# Side-chain changes in a minibinder against an eL8/eL30/eS12/Gadd45 domain protein

The target is a ribosomal protein eL8/eL30/eS12/Gadd45 domain-containing protein from Gemmatimonadota: MSDGETLPPTLNEVMRRKVLGLVGLGARGRLVVIGVEQTKIAAQKGSLQLVLVAQDVSRHSLEKVVPVLRARKVEMVEWPSAAELGGAVGRDTTATIGIVDQALARGIRGAMAGATPAGDATRVSR

The starting design is a minibinder of 84 residues: MTLRERFVAEGERLREKYPRVKIETEFENENIGSIFVELPGIGRLTFWISLRNERKFDKTIAAADAFIKTVDRMVKFAEALAAQ

A model of the two together, with the target as the first chain:
């Protein structure tokens, strides 16, 4: 992307805002756990449906949680930044957000895959 | 056919079925395989596949297939927008 030309918001930007909005709603509804330790505990209890892991934290920062997610086969996505995840839940930063609620996880997965409202996206400019 | 052999075959099948989606696979250990799906404009989603339990294997492969299908539709749409 050239700094000399500003691109309009894309489908990717819409999906990012939708996902982070859902995360924020989940936090207010107590449908998520925040941070590595809470995520690890929830994974061990079998209550996690999906984990968002910050792209910009080191693997050493995550070494306590990723092996548990793998052992419990909890899906994870490395995205977006720690600041964006933190901001969505009212904190400065967080390395992880664990989604506990099944319906919320379905909504977040759908948004990341462009499922809803992908059927109307062909008419974006209107 | 072992679940390890099936995992390799499923990875090849998914990449062939959805060539627009970047899909990588690897063995994590004797009991777990990974399917990595690149989500455009987002990041990499990881599915962990049981290599010990056929029912769990089948269920997770089907879930990955369905999810990747949705990603494929989105990538196709994004390509159509870029062509305008």
């Amino acid at each position: 992307m050239s700094d000399g030309e500003t691109l309009p918001p894309t489908l990717n930007e819409v999906m990012r805002r939708k996902v982070l909005g859902l995360v924020g709603l989940g936090a207010r509804g107590r449908l998520v756990v925040i941070g590595v330790e809470q995520t690890k505990i929830a994974a061990q209890k079998g209550s996690l449906q999906l984990v968002l892991v910050a792209q910009d934290v080191s693997r050493h920062s995550l070494e306590k949680v990723v092996p548990v997610l793998r052992a419990r086969k909890v899906e994870m996505v490395e995205w977006p930044s720690a600041a964006e995840l933190g901001g969505a839940v009212g904190r400065d930063t967080t390395a992880t957000i664990g989604i506990v609620d099944q319906a919320l996880a379905r909504g977040i997965r759908g948004a990341m895959a462009g499922a809803t409202p992908a059927g109307d996206a062909t008419r974006v400019s209107r | 056919m072992t679940l390890r052999e099936r995992f390799v075959a499923e990875g090849e099948r998914l990449r062939e079925k959805y060539p627009r989606v970047k899909i990588e696979t690897e063995f994590e250990n004797e009991n777990i395989g990974s399917i990595f799906v690149e989500l455009p404009g987002i990041g990499r989603l990881t599915f962990w596949i049981s290599l010990r339990n056929e029912r769990k294997f089948d269920k997770t492969i089907a879930a990955a297939d369905a999810f990747i299908k949705t990603v494929d539709r989105m990538v196709k749409f994004a390509e159509a927008l870029a062509a305008q």

The site centres on a target strand, M76 to E78, whose backbone pairs with the binder's third strand. On one side lie target L69, R70 and K73. On the other, a target helix bearing R109, M112 and A113 meets the binder's second helix. All structures and binding effects described here come from computation rather than experiment.

Each variant is made from, and compared with, the parent sequence, meaning the best design so far.

## F47Y

Binder F47, in the third strand, rests against target E75. With tyrosine in its place, predicted affinity rises sharply, and F47Y enters the parent sequence. The new ring touches the same glutamate. A hydroxyl may suit this charged neighbour better than a bare ring edge does, but the contacts alone do not explain so large a gain.

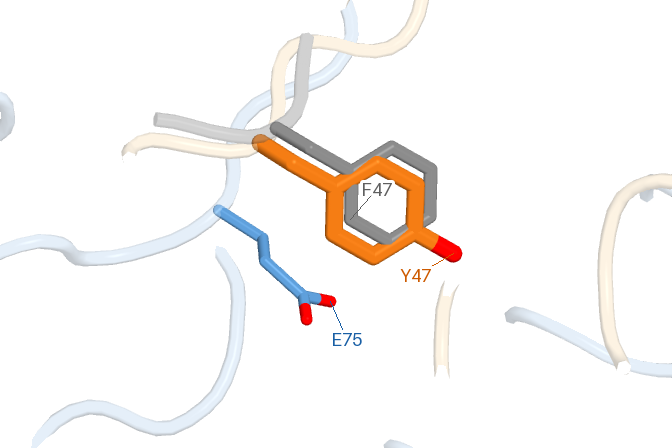
F47Y beside target E75, with the old side chain gray, the new one orange and target residues blue. Each close-up shows one of several predicted models, with close polar atoms joined by dashes; the description keeps to bonds found in a majority of the models.

## I32V and W48F

Binder I32, in the second strand, touches target R70. Binder W48, in the third, lies against target V66, L69, R70, K73, V74 and M76 and hydrogen-bonds to the V74 backbone. Shrinking both is computed to be favorable, and both changes are kept.

V32 still reaches R70, while F48 retains L69, R70, K73 and M76 without the hydrogen bond. The binder shifts, bringing its L39 and P40 against target T116. The smaller pair may seat more comfortably, though neither change can be credited alone.

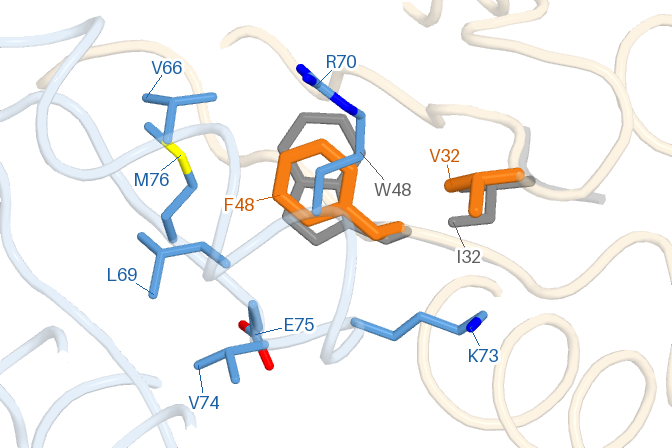
W48F and I32V with target V66, L69, R70 and K73 to M76.

## I49K and A78L

Binder I49 only grazes target K73, and binder A78, in the second helix, touches target P117. With lysine and leucine substituted, the modelled interaction gets much weaker. The binder sits differently, with L78 against target K18 and K49 lacking any consistent partner. Either the new charge on the strand or the added bulk on the helix could be responsible.

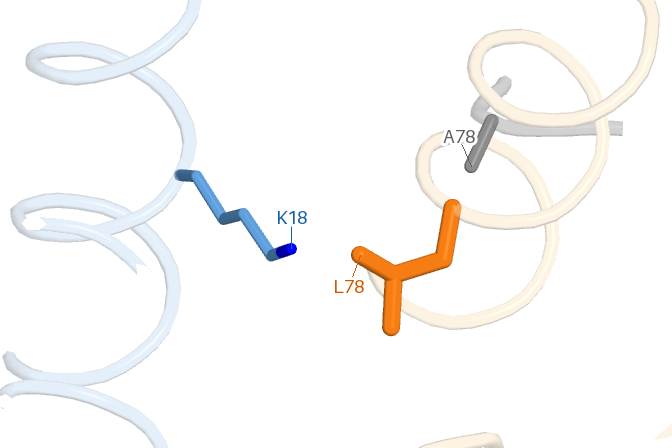
A78L near target K18, with the old binder laid onto the new pose.

## V32Y and I42W

This variant enlarges binder V32, which touches target R70, and binder I42, which nestles among target W79, M112, A115 and T116. Predicted affinity falls steeply, and no reliable bound arrangement emerges. One or both aromatic rings probably exceed the space that the branched side chains occupy.

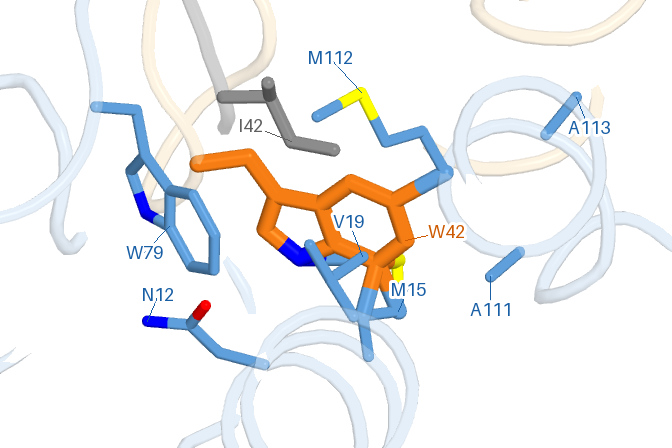
I42W with target N12, M15, V19, W79 and A111 to A113.

## F48D

Aspartate replaces the binder ring that lies against target L69, R70, K73 and M76. The change is computed to be highly unfavorable, and the binder can no longer be placed with confidence. Although R70 and K73 are positive, their long hydrocarbon stems can form a nonpolar surface with leucine and methionine. A short, charged side chain would cover that surface poorly and be costly to remove from water.

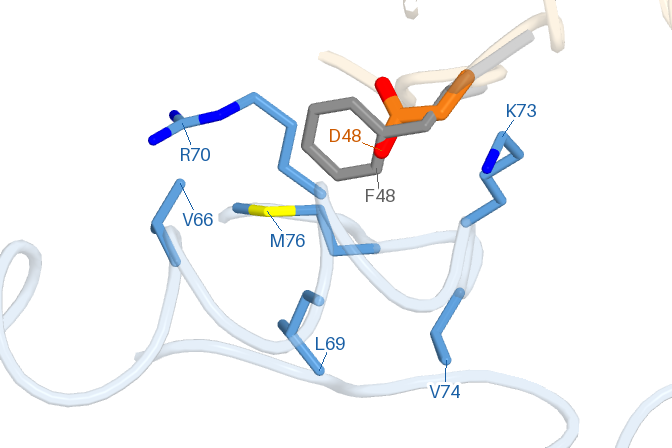
F48D laid onto the earlier design's pose, among target V66, L69, R70, K73, V74 and M76.

## T46R and M74F

Binder T46 pairs through its backbone with target M76, while binder M74 touches target G114 and P117. Arginine and phenylalanine at these positions greatly weaken the modelled interaction. Both keep the old contacts, with R46 adding packing against M76 and F74 reaching target A113. However, binder R44 loses its backbone hydrogen bond and salt bridge to target E78, so the local gains may come at the expense of strand pairing.

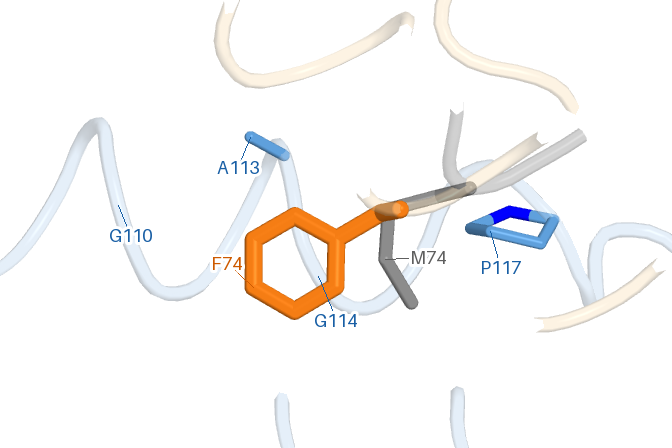
M74F with target G110, A113, G114 and P117.

## N29W and T46V

Binder N29, in the first strand, brushes target R70, and binder T46 bonds to the target M76 backbone. When they become tryptophan and valine, predicted affinity drops a long way. W29 leans on R70, and V46 keeps the backbone bond while packing against M76. The binder also shifts, separating its V32 from R70 and its L39 and P40 from target T116. That displacement may outweigh the added packing.

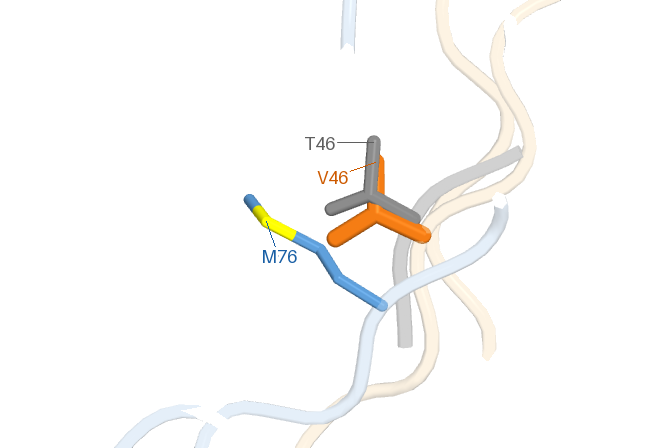
T46V beside target M76.

## V32A

Binder V32, in contact with target R70, is trimmed to alanine. The modelled interaction becomes far weaker. A32 makes no lasting contact with the target, and binder S50 loses target K73. Valine's branched side chain seems to support this flank of the interface in a way that a lone methyl group cannot.

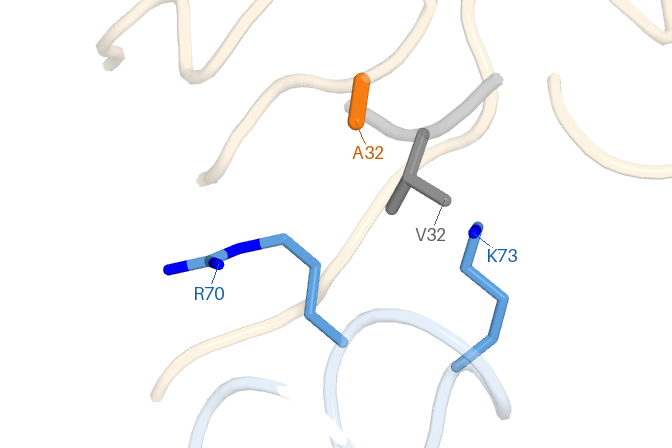
V32A with target R70 and K73.

## F67Y and A78Q

Both changes lie in the binder's second helix, where F67 touches target R109 and A113, and A78 touches target P117. Predicted affinity rises, and the pair joins the parent sequence.

Y67 preserves the ring's packing and adds hydrogen bonds to the backbone of R109 and A113. Q78 lies against target T116 and hydrogen-bonds to target T122. Adding polar bonds while keeping the ring in place is a plausible source of the gain, although this variant does not separate the two changes.

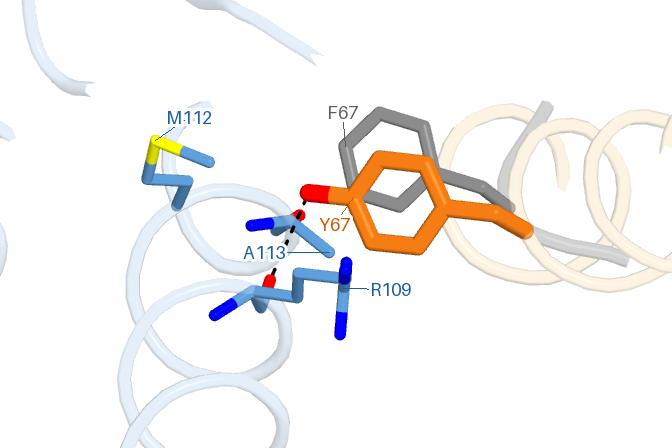
F67Y with target R109, M112 and A113.

## V32T and Q78A

Binder V32, against target R70, becomes threonine, and binder Q78, against target T116 and T122, returns to alanine. Predicted affinity is essentially unchanged, so the parent sequence stays. T32, shaped much like valine, keeps R70 and hydrogen-bonds to target K73, while A78 only skims target L7 and P8. Either the glutamine contributes little or the threonine makes up for its loss.

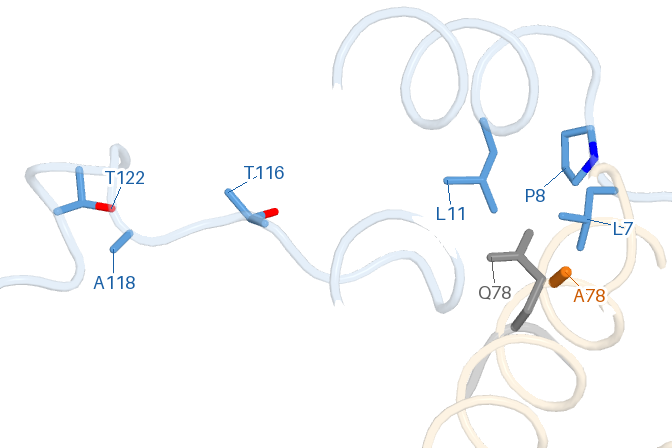
Q78A with target L7, P8, L11, T116, A118 and T122.

## R44N and F48Y

Binder R44 holds target E78 by a backbone hydrogen bond and a salt bridge, and binder F48 covers target L69, R70, K73 and M76. Replacing them with asparagine and tyrosine is computed to be very unfavorable, leaving no dependable model of the complex. Asparagine cannot form the salt bridge, and tyrosine may push a hydroxyl into a nonpolar patch. Either could account for the loss.

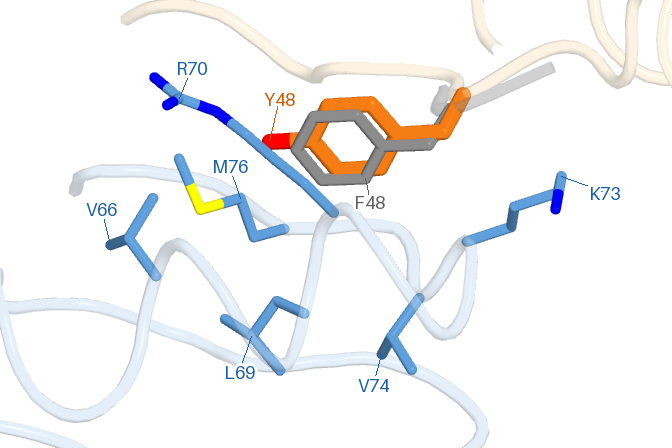
F48Y among target V66, L69, R70, K73, V74 and M76.

## P40E and L45I

Binder P40 sits in a loop against target T116 and P117, and binder L45 touches target E75 and V77. With glutamate and isoleucine here, predicted affinity falls sharply. E40 hardly reaches target N12, I45 keeps only V77, and binder Y67 loses its hydrogen bond to target R109. Removing proline may loosen the loop, or isoleucine, which branches closer to the backbone than leucine, may fit less well.

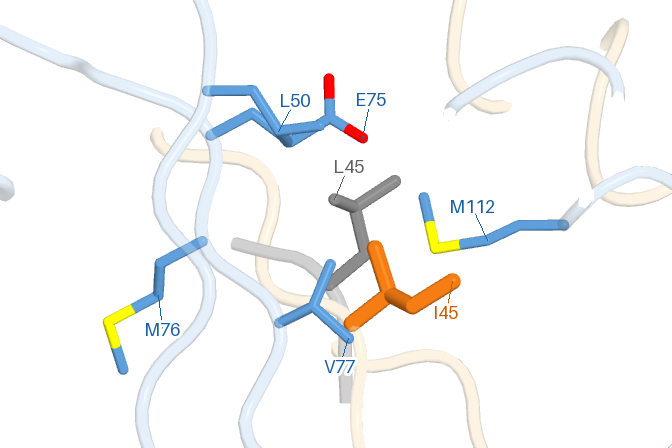
L45I with target L50, E75, M76, V77 and M112.

## L39P and I49V

Binder L39, in the second strand, contacts target M112, while binder I49 lies at the fringe of target K73. Changing them to proline and valine makes the modelled interaction much weaker. Neither new residue holds a target contact, and the adjacent binder P40 comes away from target T116 and P117. Proline suits strands poorly and is the likelier cause, but its effect is not isolated.

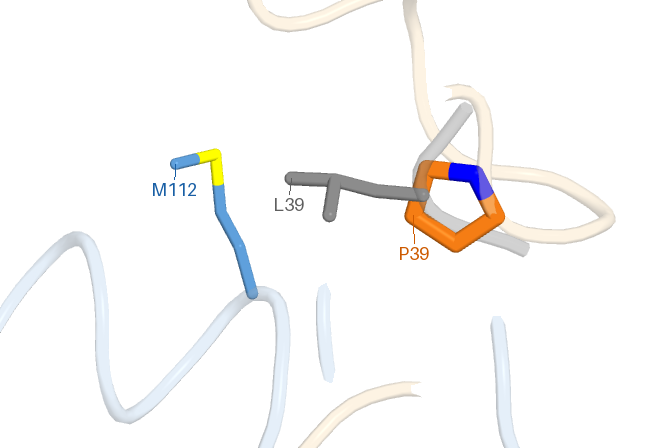
L39P beside target M112.

## E28A

Binder E28, in the first strand, lies against target R70. Cutting it back to alanine leaves predicted affinity about level, and the change is not kept. A28 still touches R70. The salt bridge that E28 makes in the starting design is already absent from the parent sequence, which may be why its charge is dispensable.

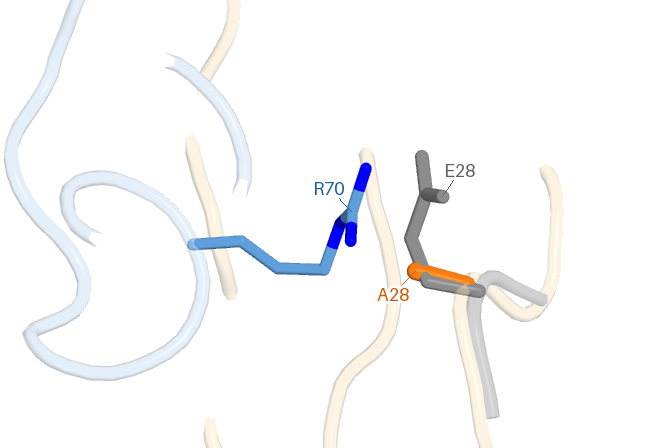
E28A beside target R70.

## Y47F and Y67R

Binder Y47, against target E75, reverts to phenylalanine, and binder Y67, bonded to the backbone of target R109 and A113, becomes arginine. The combination is computed to be strongly unfavorable. R67 forms a salt bridge with E75, but gives up the backbone bonds and brings its positive charge close to R109. That trade may add to the cost of undoing the earlier gain at binder position 47.

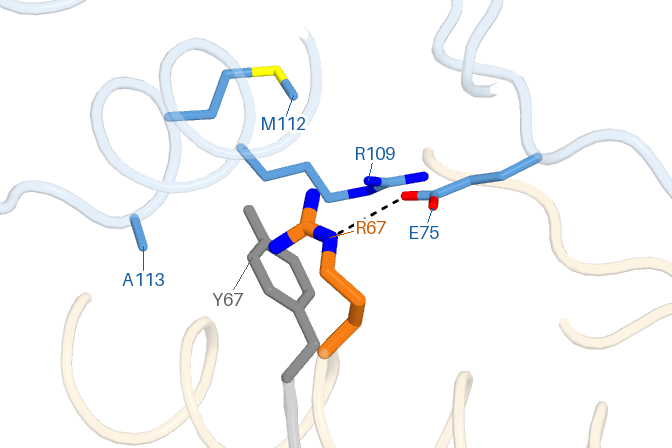
Y67R with target E75, R109, M112 and A113.

## P40W

Tryptophan replaces binder P40, the loop residue touching target T116 and P117. The modelled interaction is about as strong as before, and proline stays. The binder shifts as W40 settles against target L7, M15, A113 and G114 and hydrogen-bonds to the M112 backbone. Meanwhile binder I42 loses target M112 and A115, so gains and losses may cancel. Proline itself appears not to be essential here.

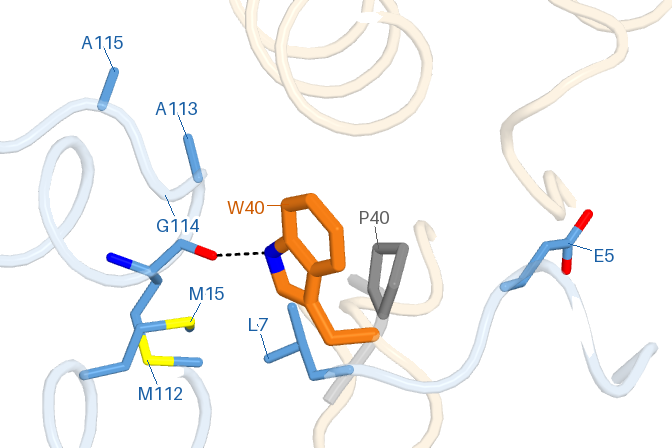
P40W with target E5, L7, M15 and M112 to A115.

## L45W

Binder L45, which touches target E75 and V77, is enlarged to tryptophan. Predicted affinity falls. W45 reaches target L50, V77, R109 and M112 and hydrogen-bonds to E75, but binder I42 loses M112 and binder P40 leaves target T116 and P117. The large ring probably gains its contacts by displacing its neighbours.

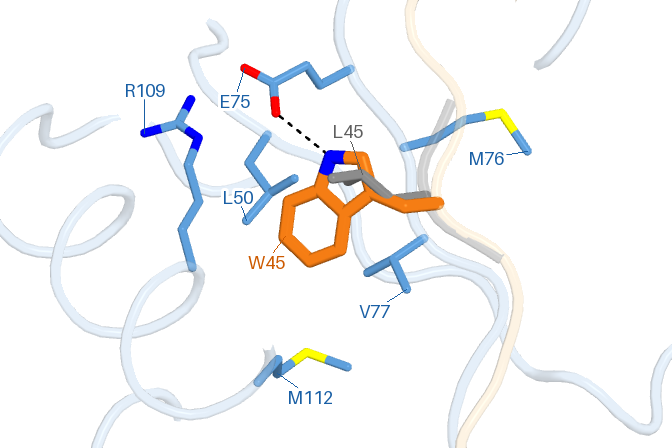
L45W with target L50, E75 to V77, R109 and M112.

## L45P

The same binder leucine, against target E75 and V77, now becomes proline. The computed effect is severely unfavorable, with no trustworthy placement of the binder. Position 45 lies between binder R44 and T46, whose backbones both bond to the target strand. Proline restricts the backbone and lacks an amide hydrogen, so it probably distorts this paired segment.

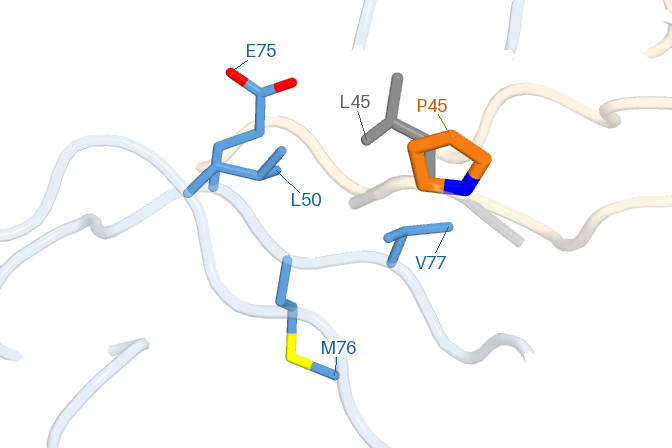
L45P laid onto the earlier design's pose, with target L50 and E75 to V77.

## Y47F and F48M

Binder Y47 touches target E75, and binder F48 covers target L69, R70, K73 and M76. With phenylalanine and methionine in their places, predicted affinity falls heavily and the bound arrangement becomes uncertain. Losing the hydroxyl is already expected to be costly, and flexible methionine may also be a poor substitute for a flat ring.

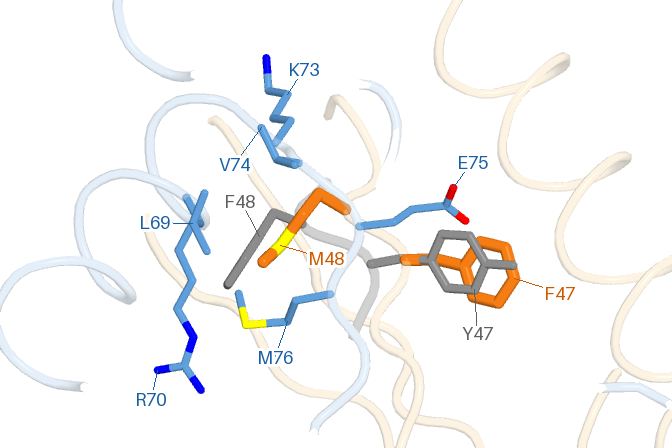
F48M and Y47F with target L69, R70 and K73 to M76.

## The design with I32V, F47Y, W48F, F67Y and A78Q

The best design of the series is: MTLRERFVAEGERLREKYPRVKIETEFENENVGSIFVELPGIGRLTYFISLRNERKFDKTIAAADAYIKTVDRMVKFQEALAAQ

Its predicted affinity is far above that of the starting design, and its interface is modelled with confidence.

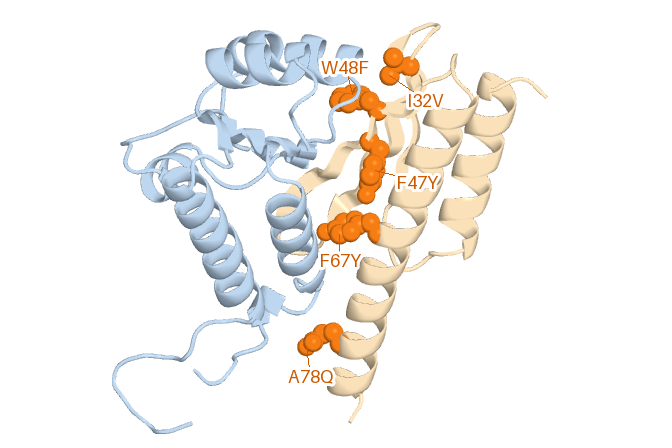
The whole final complex, with the target pale blue, the binder pale orange and side chains that differ from the start as orange spheres.

## What this target wants from a binder

The predictions favor an undistorted binder strand, with R44 and T46 pairing with target E78 and M76, and R44 also supplying a salt bridge. Along that strand they favor leucine at position 45, tyrosine at 47 beside target E75, and phenylalanine at 48 on the patch formed by target L69, R70, K73 and M76. The tyrosine gives the clearest predicted gain from a single change.

On one flank, binder position 32 is best served by a small branched side chain against target R70, such as valine or perhaps threonine. On the other, the favored design places hydrophobic L39 and I42 against target M112, and Y67 where it can bond to the backbone of target R109 and A113. Binder position 28 tolerates alanine and position 40 tryptophan, while the need for glutamine at 78 is uncertain.

The predictions argue against proline in the pairing strand, aspartate at binder position 48, alanine at 32 and tryptophan at 45. More broadly, they disfavor added bulk that gains local contacts while pulling the rest of the interface out of place.